# Minibinder mutations against UPF0235 protein A3B57_03690

The target was UPF0235 protein A3B57_03690 from the Patescibacteria group.

Target sequence: MKRILVHTIPNSRSNEIKALSDTIYKIKITAPPVEGLANQALIRLLAKYFKVHKSQIMVIKGLTSDKKIVEIDTL

Starting binder: MEEEYKRLARRYKRAYRKWKKSSGGEAEKYLDEMFSLAIEMLVVIHEISPKALEHEEEITEIIKSMGMANLLEALAELLEKEFRRAVQ

A model of the two together, with the target as the first chain:
């Protein structure tokens, strides 16, 4: 299990992941800041980035915030 | 960037004082505000000095905490340490 701190920036021109460290990420998302849409886009983007299935990723804090804790099951 | 960090830190301290006086749902609101500010401050520290955040083990241990108050307390201590390093 790995946890990361994420600062999301919705309504961006393009999707972009900037790893500030192994644990801190600044992520631009084209989806609007509607809870379900932005969170779904975030999970898809992280699944691709970490090469895991979407079911291995959970937003455990900040579901309605642009500052989140995300848990990734790397096993 | 140093001034941006100081502005965020003042807002964090204000939210902390309000949290100490609060109860119930009001307390949760201030904890959420403190968490948001702490994340912004971590980003600012990276902008000041990308090497300041290379001590990943401390950050990893802090975010394993399930209690938000304990997490924020540890994170605040880390932020102060890392900011001092970043500006020296």
């Amino acid at each position: 299990m790995k946890r990361i701190l994420v600062h999301t920036i919705p309504n961006s021109r393009s999707n972009e992941i900037k790893a500030l460290s192994d644990t801190i990420y600044k992520i631009k998302i084209t989806a609007p800041p509607v809870e379900g849409l932005a969170n779904q886009a975030l999970i898809r983007l992280l699944a691709k980035y970490f090469k895991v299935h979407k079911s291995q990723i959970m937003v455990i804090k900040g579901l309605t915030s642009d500052k989140k804790i995300v848990e990734i099951d790397t096993l | 960037m140093e001034e941006e960090y100081k502005r965020l830190a003042r807002r964090y301290k204000r939210a902390y004082r309000k949290w100490k006086k609060s109860s119930g749902g009001e307390a949760e609101k201030y904890l959420d505000e403190m968490f948001s500010l702490a994340i912004e401050m971590l980003v600012v520290i990276h902008e000041i000095s990308p090497k300041a955040l290379e001590h990943e083990e401390e950050i990893t241990e802090i975010i394993k905490s399930m209690g938000m108050a304990n997490l924020l307390e540890a994170l605040a201590e880390l932020l102060e340490k890392e900011f001092r390093r970043a500006v020296q």

All structures and effects on binding described here were predicted by a model, not measured in a laboratory.

## Candidate 1: p.Lys18Asn + p.Lys64Met

Binder Lys18, in helix 1, had no stable target contact, while Lys64, in helix 3, made a backbone hydrogen bond with target Arg3. The pair was strongly favored by the calculation and became the current lead. The binder shifted, and Met64 lay against target Arg3, Ile4, Leu5 and Ile69. Asn18 stayed off the interface, so methionine's fit to this largely nonpolar strand surface was the likelier cause, though it was not tested alone.

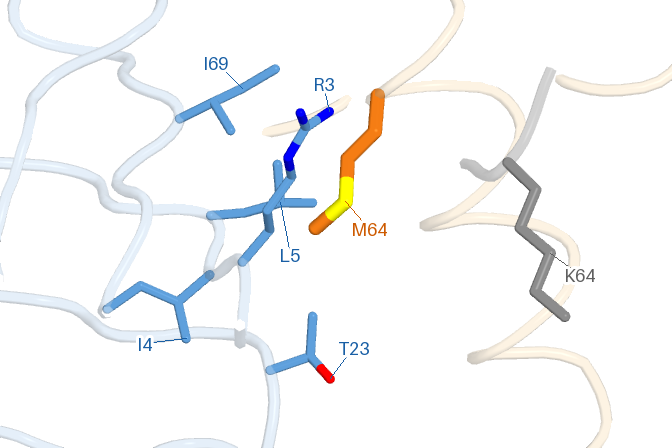
p.Lys64Met (old side chain gray, new orange) near target Arg3, Ile4, Leu5 and Ile69 (blue), with the old binder overlaid on the new pose. In every panel, a dashed line is a polar contact in that particular model; the text counts only contacts that most of the models share.

## Candidate 2: p.Ile39Gln + p.His46Trp

In binder helix 2, Ile39 touched target Leu5 and Lys67, while His46 rested on target Leu20 and hydrogen-bonded to its backbone. Predicted affinity was far lower than for the current lead. No reliable binding arrangement emerged. Either a polar amide beside leucine or an oversized ring at position 46 could have been responsible.

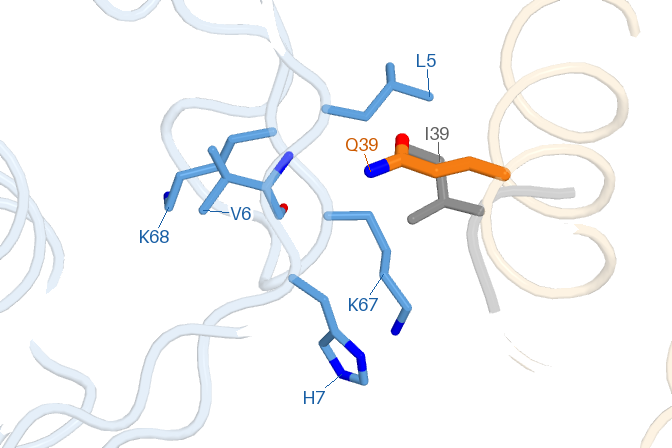
p.Ile39Gln near target Leu5, His7 and Lys67.

## Candidate 3: p.Glu56Ser

Glu56, in binder helix 3, hydrogen-bonded to target Ser21 and touched Ile24. The mutant was a poorer predicted binder. Ser56 only grazed target Ser21, probably being too short to bond with that loop, and binder His46 also lost its backbone hydrogen bond.

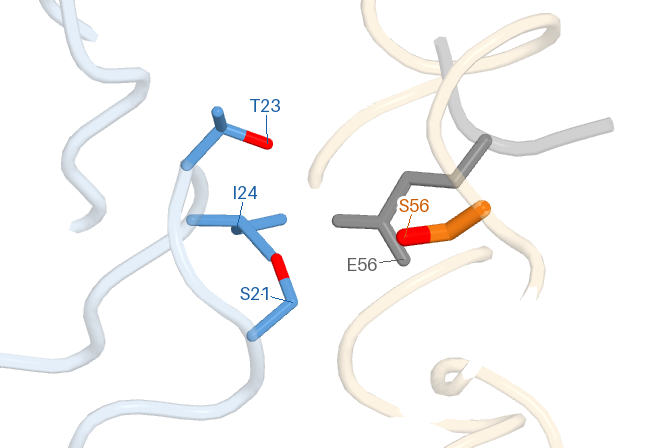
p.Glu56Ser near target Ser21, Thr23 and Ile24.

## Candidate 4: p.Leu42Pro + p.Glu47Gln

From binder helix 2, Leu42 contacted target Ile24 and Glu47 formed a salt bridge with target Lys26. The calculation strongly disfavored this candidate and could not place it with confidence. Proline may have distorted the helix, and glutamine lacked the charge for the bridge; their effects could not be separated.

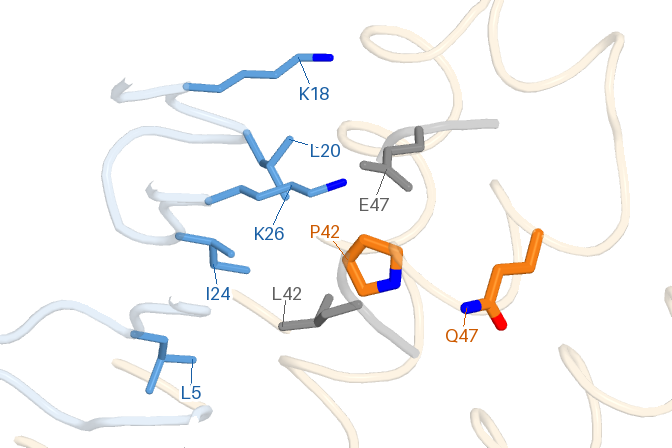
p.Leu42Pro + p.Glu47Gln near target Leu20, Ile24 and Lys26.

## Candidate 5: p.Glu56Asp + p.Met64Arg

Binder Glu56 met target Ser21 and Ile24, and Met64 covered target Arg3, Ile4, Leu5 and Ile69. Predicted affinity was lower. In a shifted pose, Asp56 hydrogen-bonded to target Ser21 and Thr23, but Arg64 merely brushed target Arg3. Trading methionine's packing for a positive charge beside another arginine seemed the likelier cost.

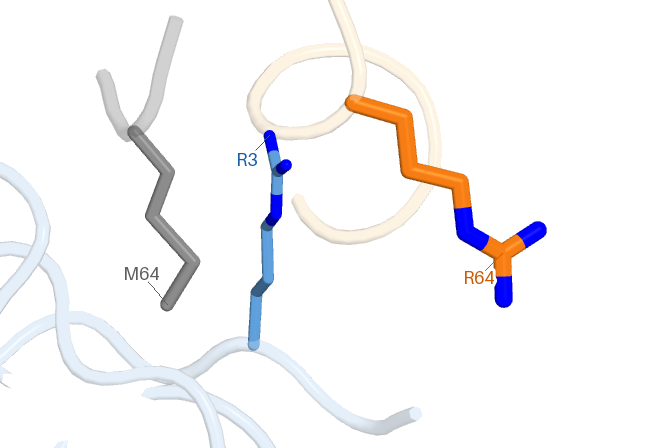
p.Met64Arg near target Arg3, with the old binder overlaid on the new pose.

## Candidate 6: p.Glu40Ile

Glu40, in binder helix 2, lay along target Lys67 and formed a salt bridge with it. This mutation was disfavored by the calculation. Ile40 still touched the lysine, suggesting that nonpolar contact could not replace the charge pair.

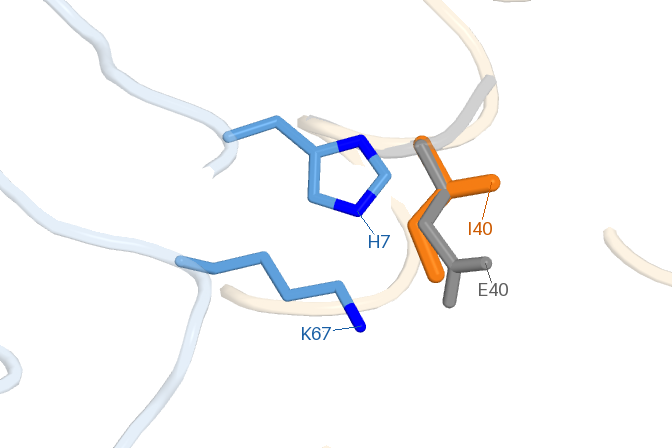
p.Glu40Ile near target His7 and Lys67.

## Candidate 7: p.Ile39Thr

Binder Ile39 sat against target Leu5 and Lys67. Predicted affinity was essentially unchanged, and the current lead stayed. Thr39 touched only the lysine, while binder Phe35 picked up target Leu5, which may have compensated for the smaller side chain.

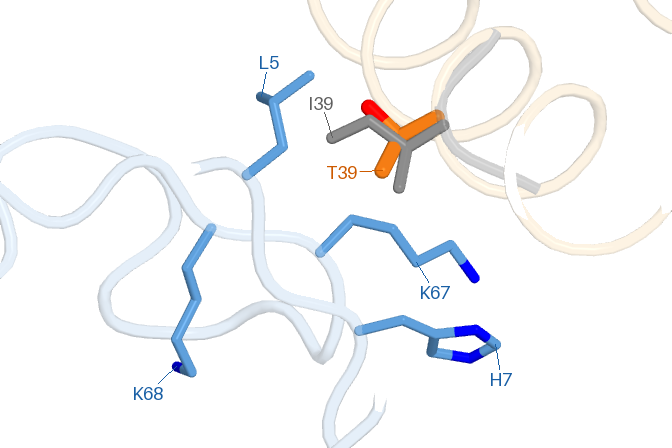
p.Ile39Thr near target Leu5 and Lys67.

## Candidate 8: p.Phe35Leu + p.Ser36Ile

In binder helix 2, Phe35 spanned target Lys61, Lys67, Lys68 and Ile69, and Ser36 touched Lys67. The result was a much poorer predicted binder. Leu35 scarcely reached target Lys61, while Ile36 kept the Lys67 contact. Lost ring packing, added bulk at position 36, or their combination might have been the cause.

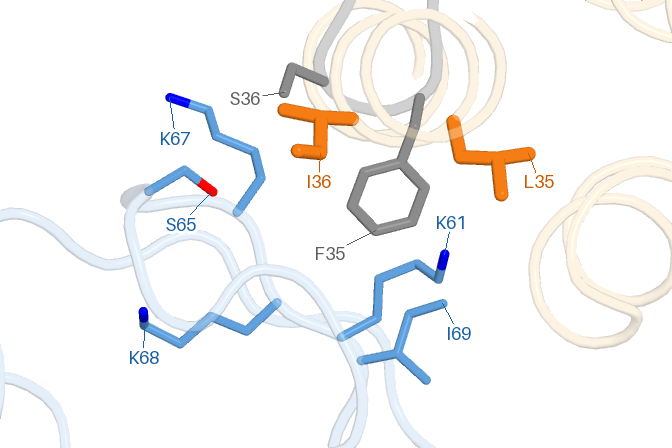
p.Phe35Leu + p.Ser36Ile near target Lys61, Lys67, Lys68 and Ile69.

## Candidate 9: p.Ile39Trp + p.His46Phe

Binder Ile39 contacted target Leu5 and Lys67, and His46 bonded to the backbone of target Leu20. Predicted affinity fell sharply. Trp39 spread over target Leu5, Val6, His7, Ile24 and Lys67, but binder Phe35 and Ser36 lost Lys67, and Phe46 hardly met target Leu20. Tryptophan may have crowded its neighbors, and phenylalanine's ring could not supply histidine's hydrogen bond.

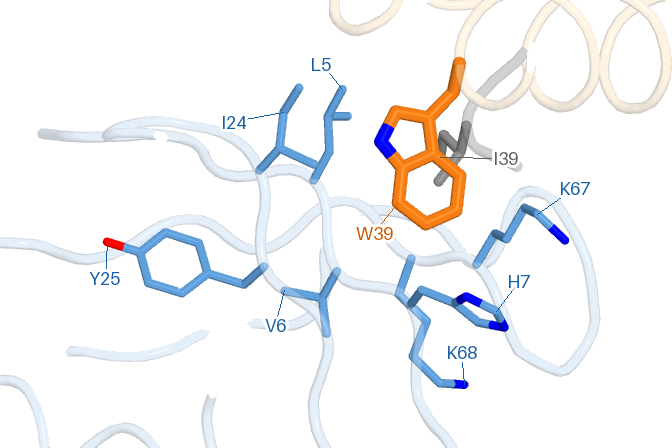
p.Ile39Trp near target Leu5, Val6, His7, Ile24 and Lys67.

## Candidate 10: p.Phe35Ile

The ring of binder Phe35 lay across target Lys61, Lys67, Lys68 and Ile69. The calculation neither favored nor disfavored the mutation, and it was not kept. Ile35 made no lasting target contact, and binder His46 lost its hydrogen bond. The contacts did not explain this tolerance, but losing the ring alone seemed insufficient to account for candidate 8.

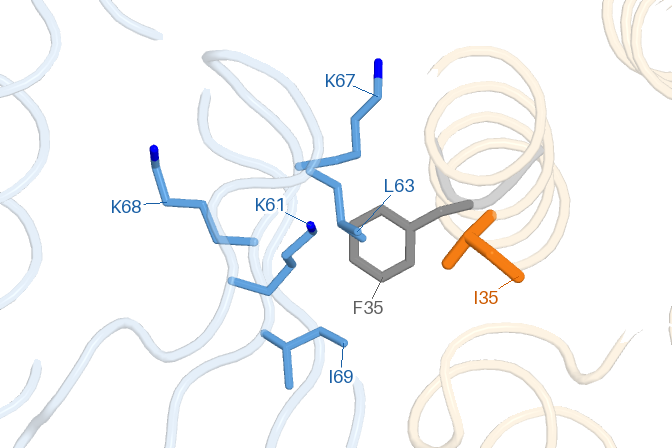
p.Phe35Ile near target Lys61, Lys67, Lys68 and Ile69.

## Candidate 11: p.Glu40Arg

Binder Glu40 paired with the charge of target Lys67. Arginine here gave a poorer predicted binder. It still touched the lysine but put two positive charges close together, probably replacing attraction with repulsion.

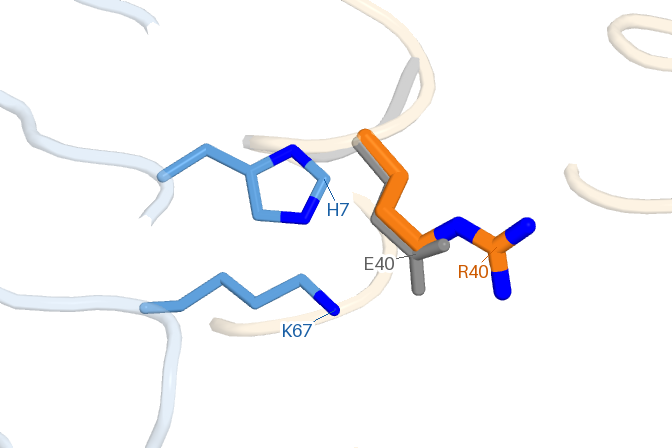
p.Glu40Arg near target His7 and Lys67.

## Candidate 12: p.Ile39Met + p.Leu42Met

Binder Ile39 touched target Leu5 and Lys67, and Leu42, one helical turn along, touched target Ile24. The double mutant was heavily disfavored by the calculation. Its position on the target was uncertain, leaving no contacts to interpret. Two flexible chains may have defined the packing surface less well than the branched originals.

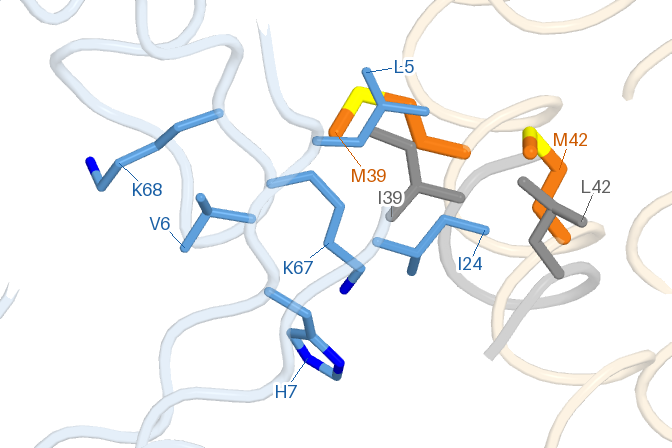
p.Ile39Met + p.Leu42Met near target Leu5, Ile24 and Lys67.

## Candidate 13: p.Lys51Arg

Lys51, in the binder loop after helix 2, had no persistent contact with the target. Predicted affinity was higher, and this candidate became the current lead. Arg51 kept the positive charge and also stayed clear of the target, so the contacts offered no explanation.

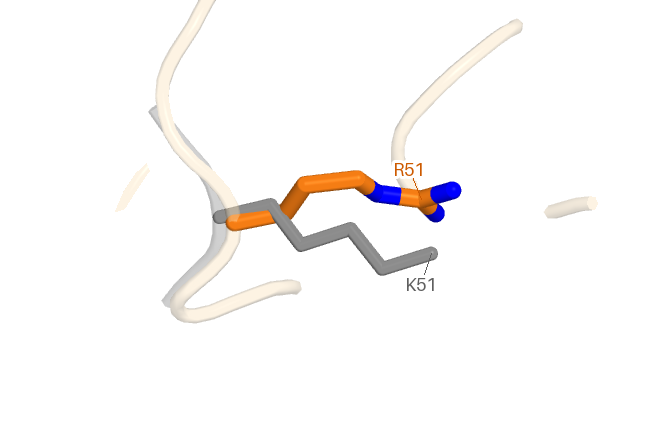
p.Lys51Arg, with no target residue close enough to draw.

## Candidate 14: p.Ser49Ala + p.Ser65Asn

Both serines sat in binder loops without stable target contacts. This was about as good a predicted binder as the current lead, which was retained. Neither replacement engaged the target, consistent with the lack of effect.

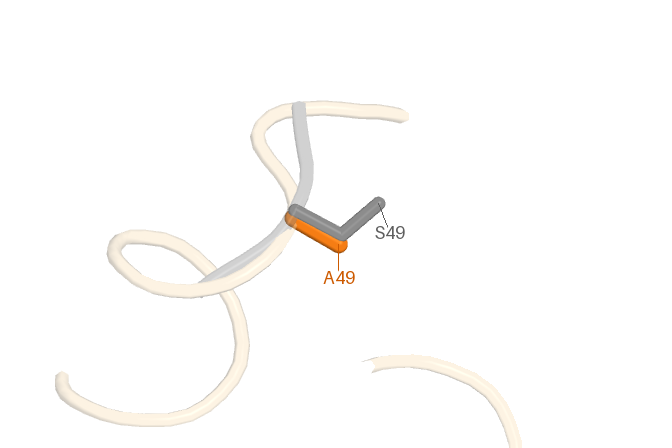
p.Ser49Ala, with no target residue close enough to draw.

## Candidate 15: p.Ser36Ala + p.Ser49Ala

Binder Ser36 touched target Lys67, whereas Ser49 lay off the interface. Predicted affinity held level, and neither mutation was carried forward. Ala36 kept the lysine contact and Ala49 made none, suggesting that position 36 did not need its hydroxyl.

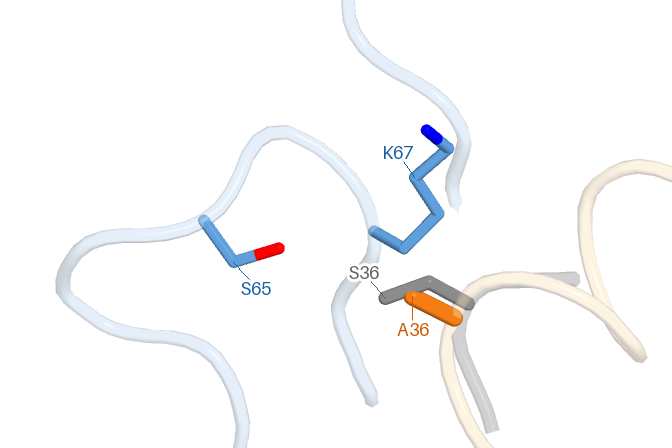
p.Ser36Ala near target Ser65 and Lys67.

## Candidate 16: p.Glu40Val

Binder Glu40 held its salt bridge to target Lys67. With valine, predicted affinity was lower. Val40 touched the lysine without pairing with its charge, and binder Ile39 lost target Leu5. As with isoleucine and arginine, the missing negative charge was the probable reason.

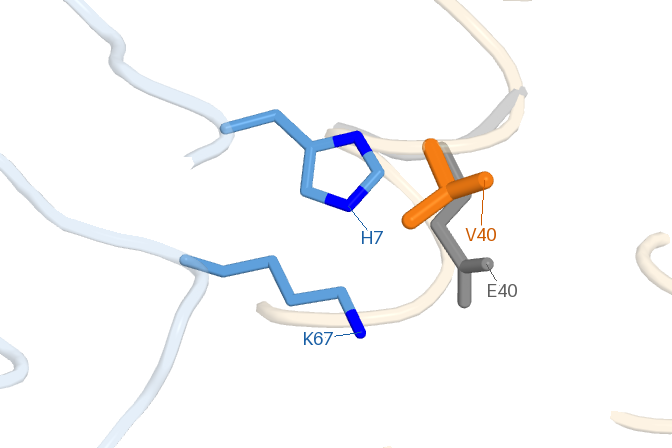
p.Glu40Val near target His7 and Lys67.

## Candidate 17: p.Phe35Gln + p.Thr60Lys

Binder Phe35 covered target Lys61, Lys67, Lys68 and Ile69, while Thr60, in helix 3, touched target Leu5 and Thr23. Together the mutations made a far poorer predicted binder. Gln35 touched and hydrogen-bonded to target Lys61, and Lys60 kept only target Thr23. Since position 35 had tolerated isoleucine, the polar amide or the new charge at position 60 was a likelier cause than ring loss.

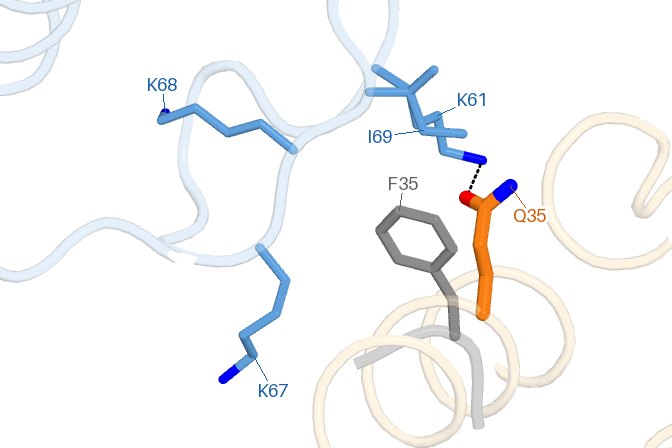
p.Phe35Gln near target Lys61, Lys67, Lys68 and Ile69.

## Candidate 18: p.Leu42Lys + p.Met66Glu

Binder Leu42 rested on target Ile24, and Met66, in the loop after helix 3, had no regular target contact. Predicted affinity was much lower. The model found no convincing docked structure. A charge forced against nonpolar Ile24 was a plausible reason, although Glu66 could have contributed.

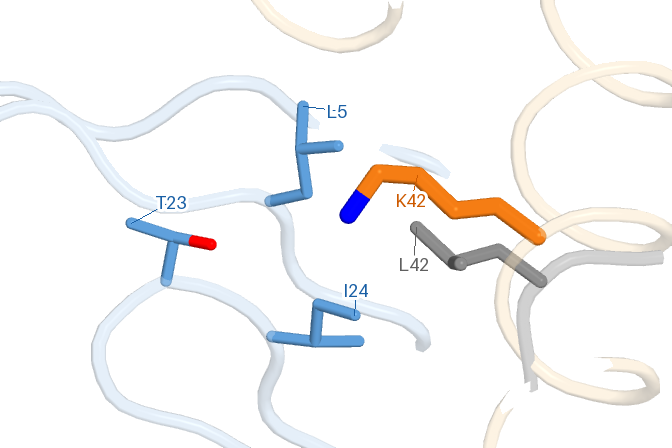
p.Leu42Lys near target Leu5, Thr23 and Ile24.

## Candidate 19: p.Leu42Phe + p.Met66Asn

Binder Leu42 touched target Ile24, while Met66 lay off the interface. The calculation favored this pair, making it the current lead. Phe42 reached both Leu5 and Ile24 of the target, and Asn66 made no stable contact. Binder Glu56 and Thr60 gained hydrogen bonds to target Thr23, while Ile39 and Thr60 lost target Leu5. The rigid ring probably filled this nonpolar patch better, though its effect was not isolated.

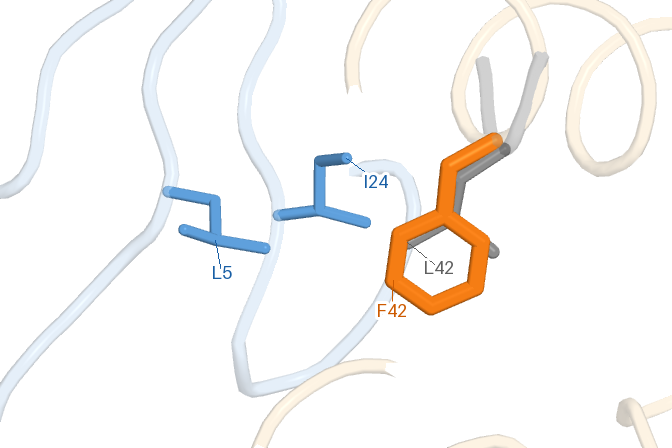
p.Leu42Phe near target Leu5 and Ile24.

## Final design

Candidate 19 was the best overall, a far better predicted binder than the starting design, with a confidently modelled interface. It carried p.Lys18Asn + p.Leu42Phe + p.Lys51Arg + p.Lys64Met + p.Met66Asn.

Final sequence: MEEEYKRLARRYKRAYRNWKKSSGGEAEKYLDEMFSLAIEMFVVIHEISPRALEHEEEITEIIMSNGMANLLEALAELLEKEFRRAVQ

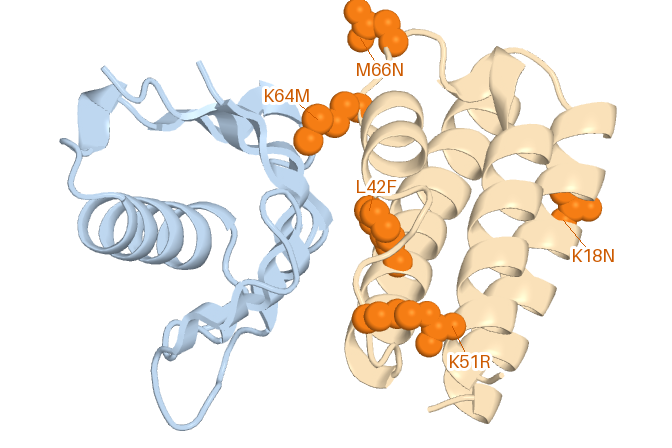
The final complex, with the target pale blue, the binder pale orange and side chains that differ from the start as orange spheres.

## What the predictions favored

The predictions favored nonpolar cover of the target's strands from binder helices 2 and 3: Phe42 on target Leu5 and Ile24, and Met64 on target Arg3, Ile4, Leu5 and Ile69. Both arrived with a second mutation, so their credit was inferred. Binder Val43 and Ile63 extended this surface.

Among polar contacts, the clearest preferences were an acid at binder position 40, facing target Lys67, and a side chain at 56 long enough to hydrogen-bond with the target's Ser21 loop. The final design also kept His46 bonded to target Leu20, Glu47 paired with target Lys26, and Thr60 bonded to target Thr23. Binder positions 35, 36 and 39 tolerated isoleucine, alanine and threonine, respectively.

The calculation argued against nonpolar or positive residues at binder position 40 and serine at 56. On evidence from paired mutations only, it also argued against positive charge at 42, 60 or 64, proline or methionine at 42, leucine or glutamine at 35, isoleucine at 36, longer or bulkier side chains at 39, and tryptophan or phenylalanine at 46.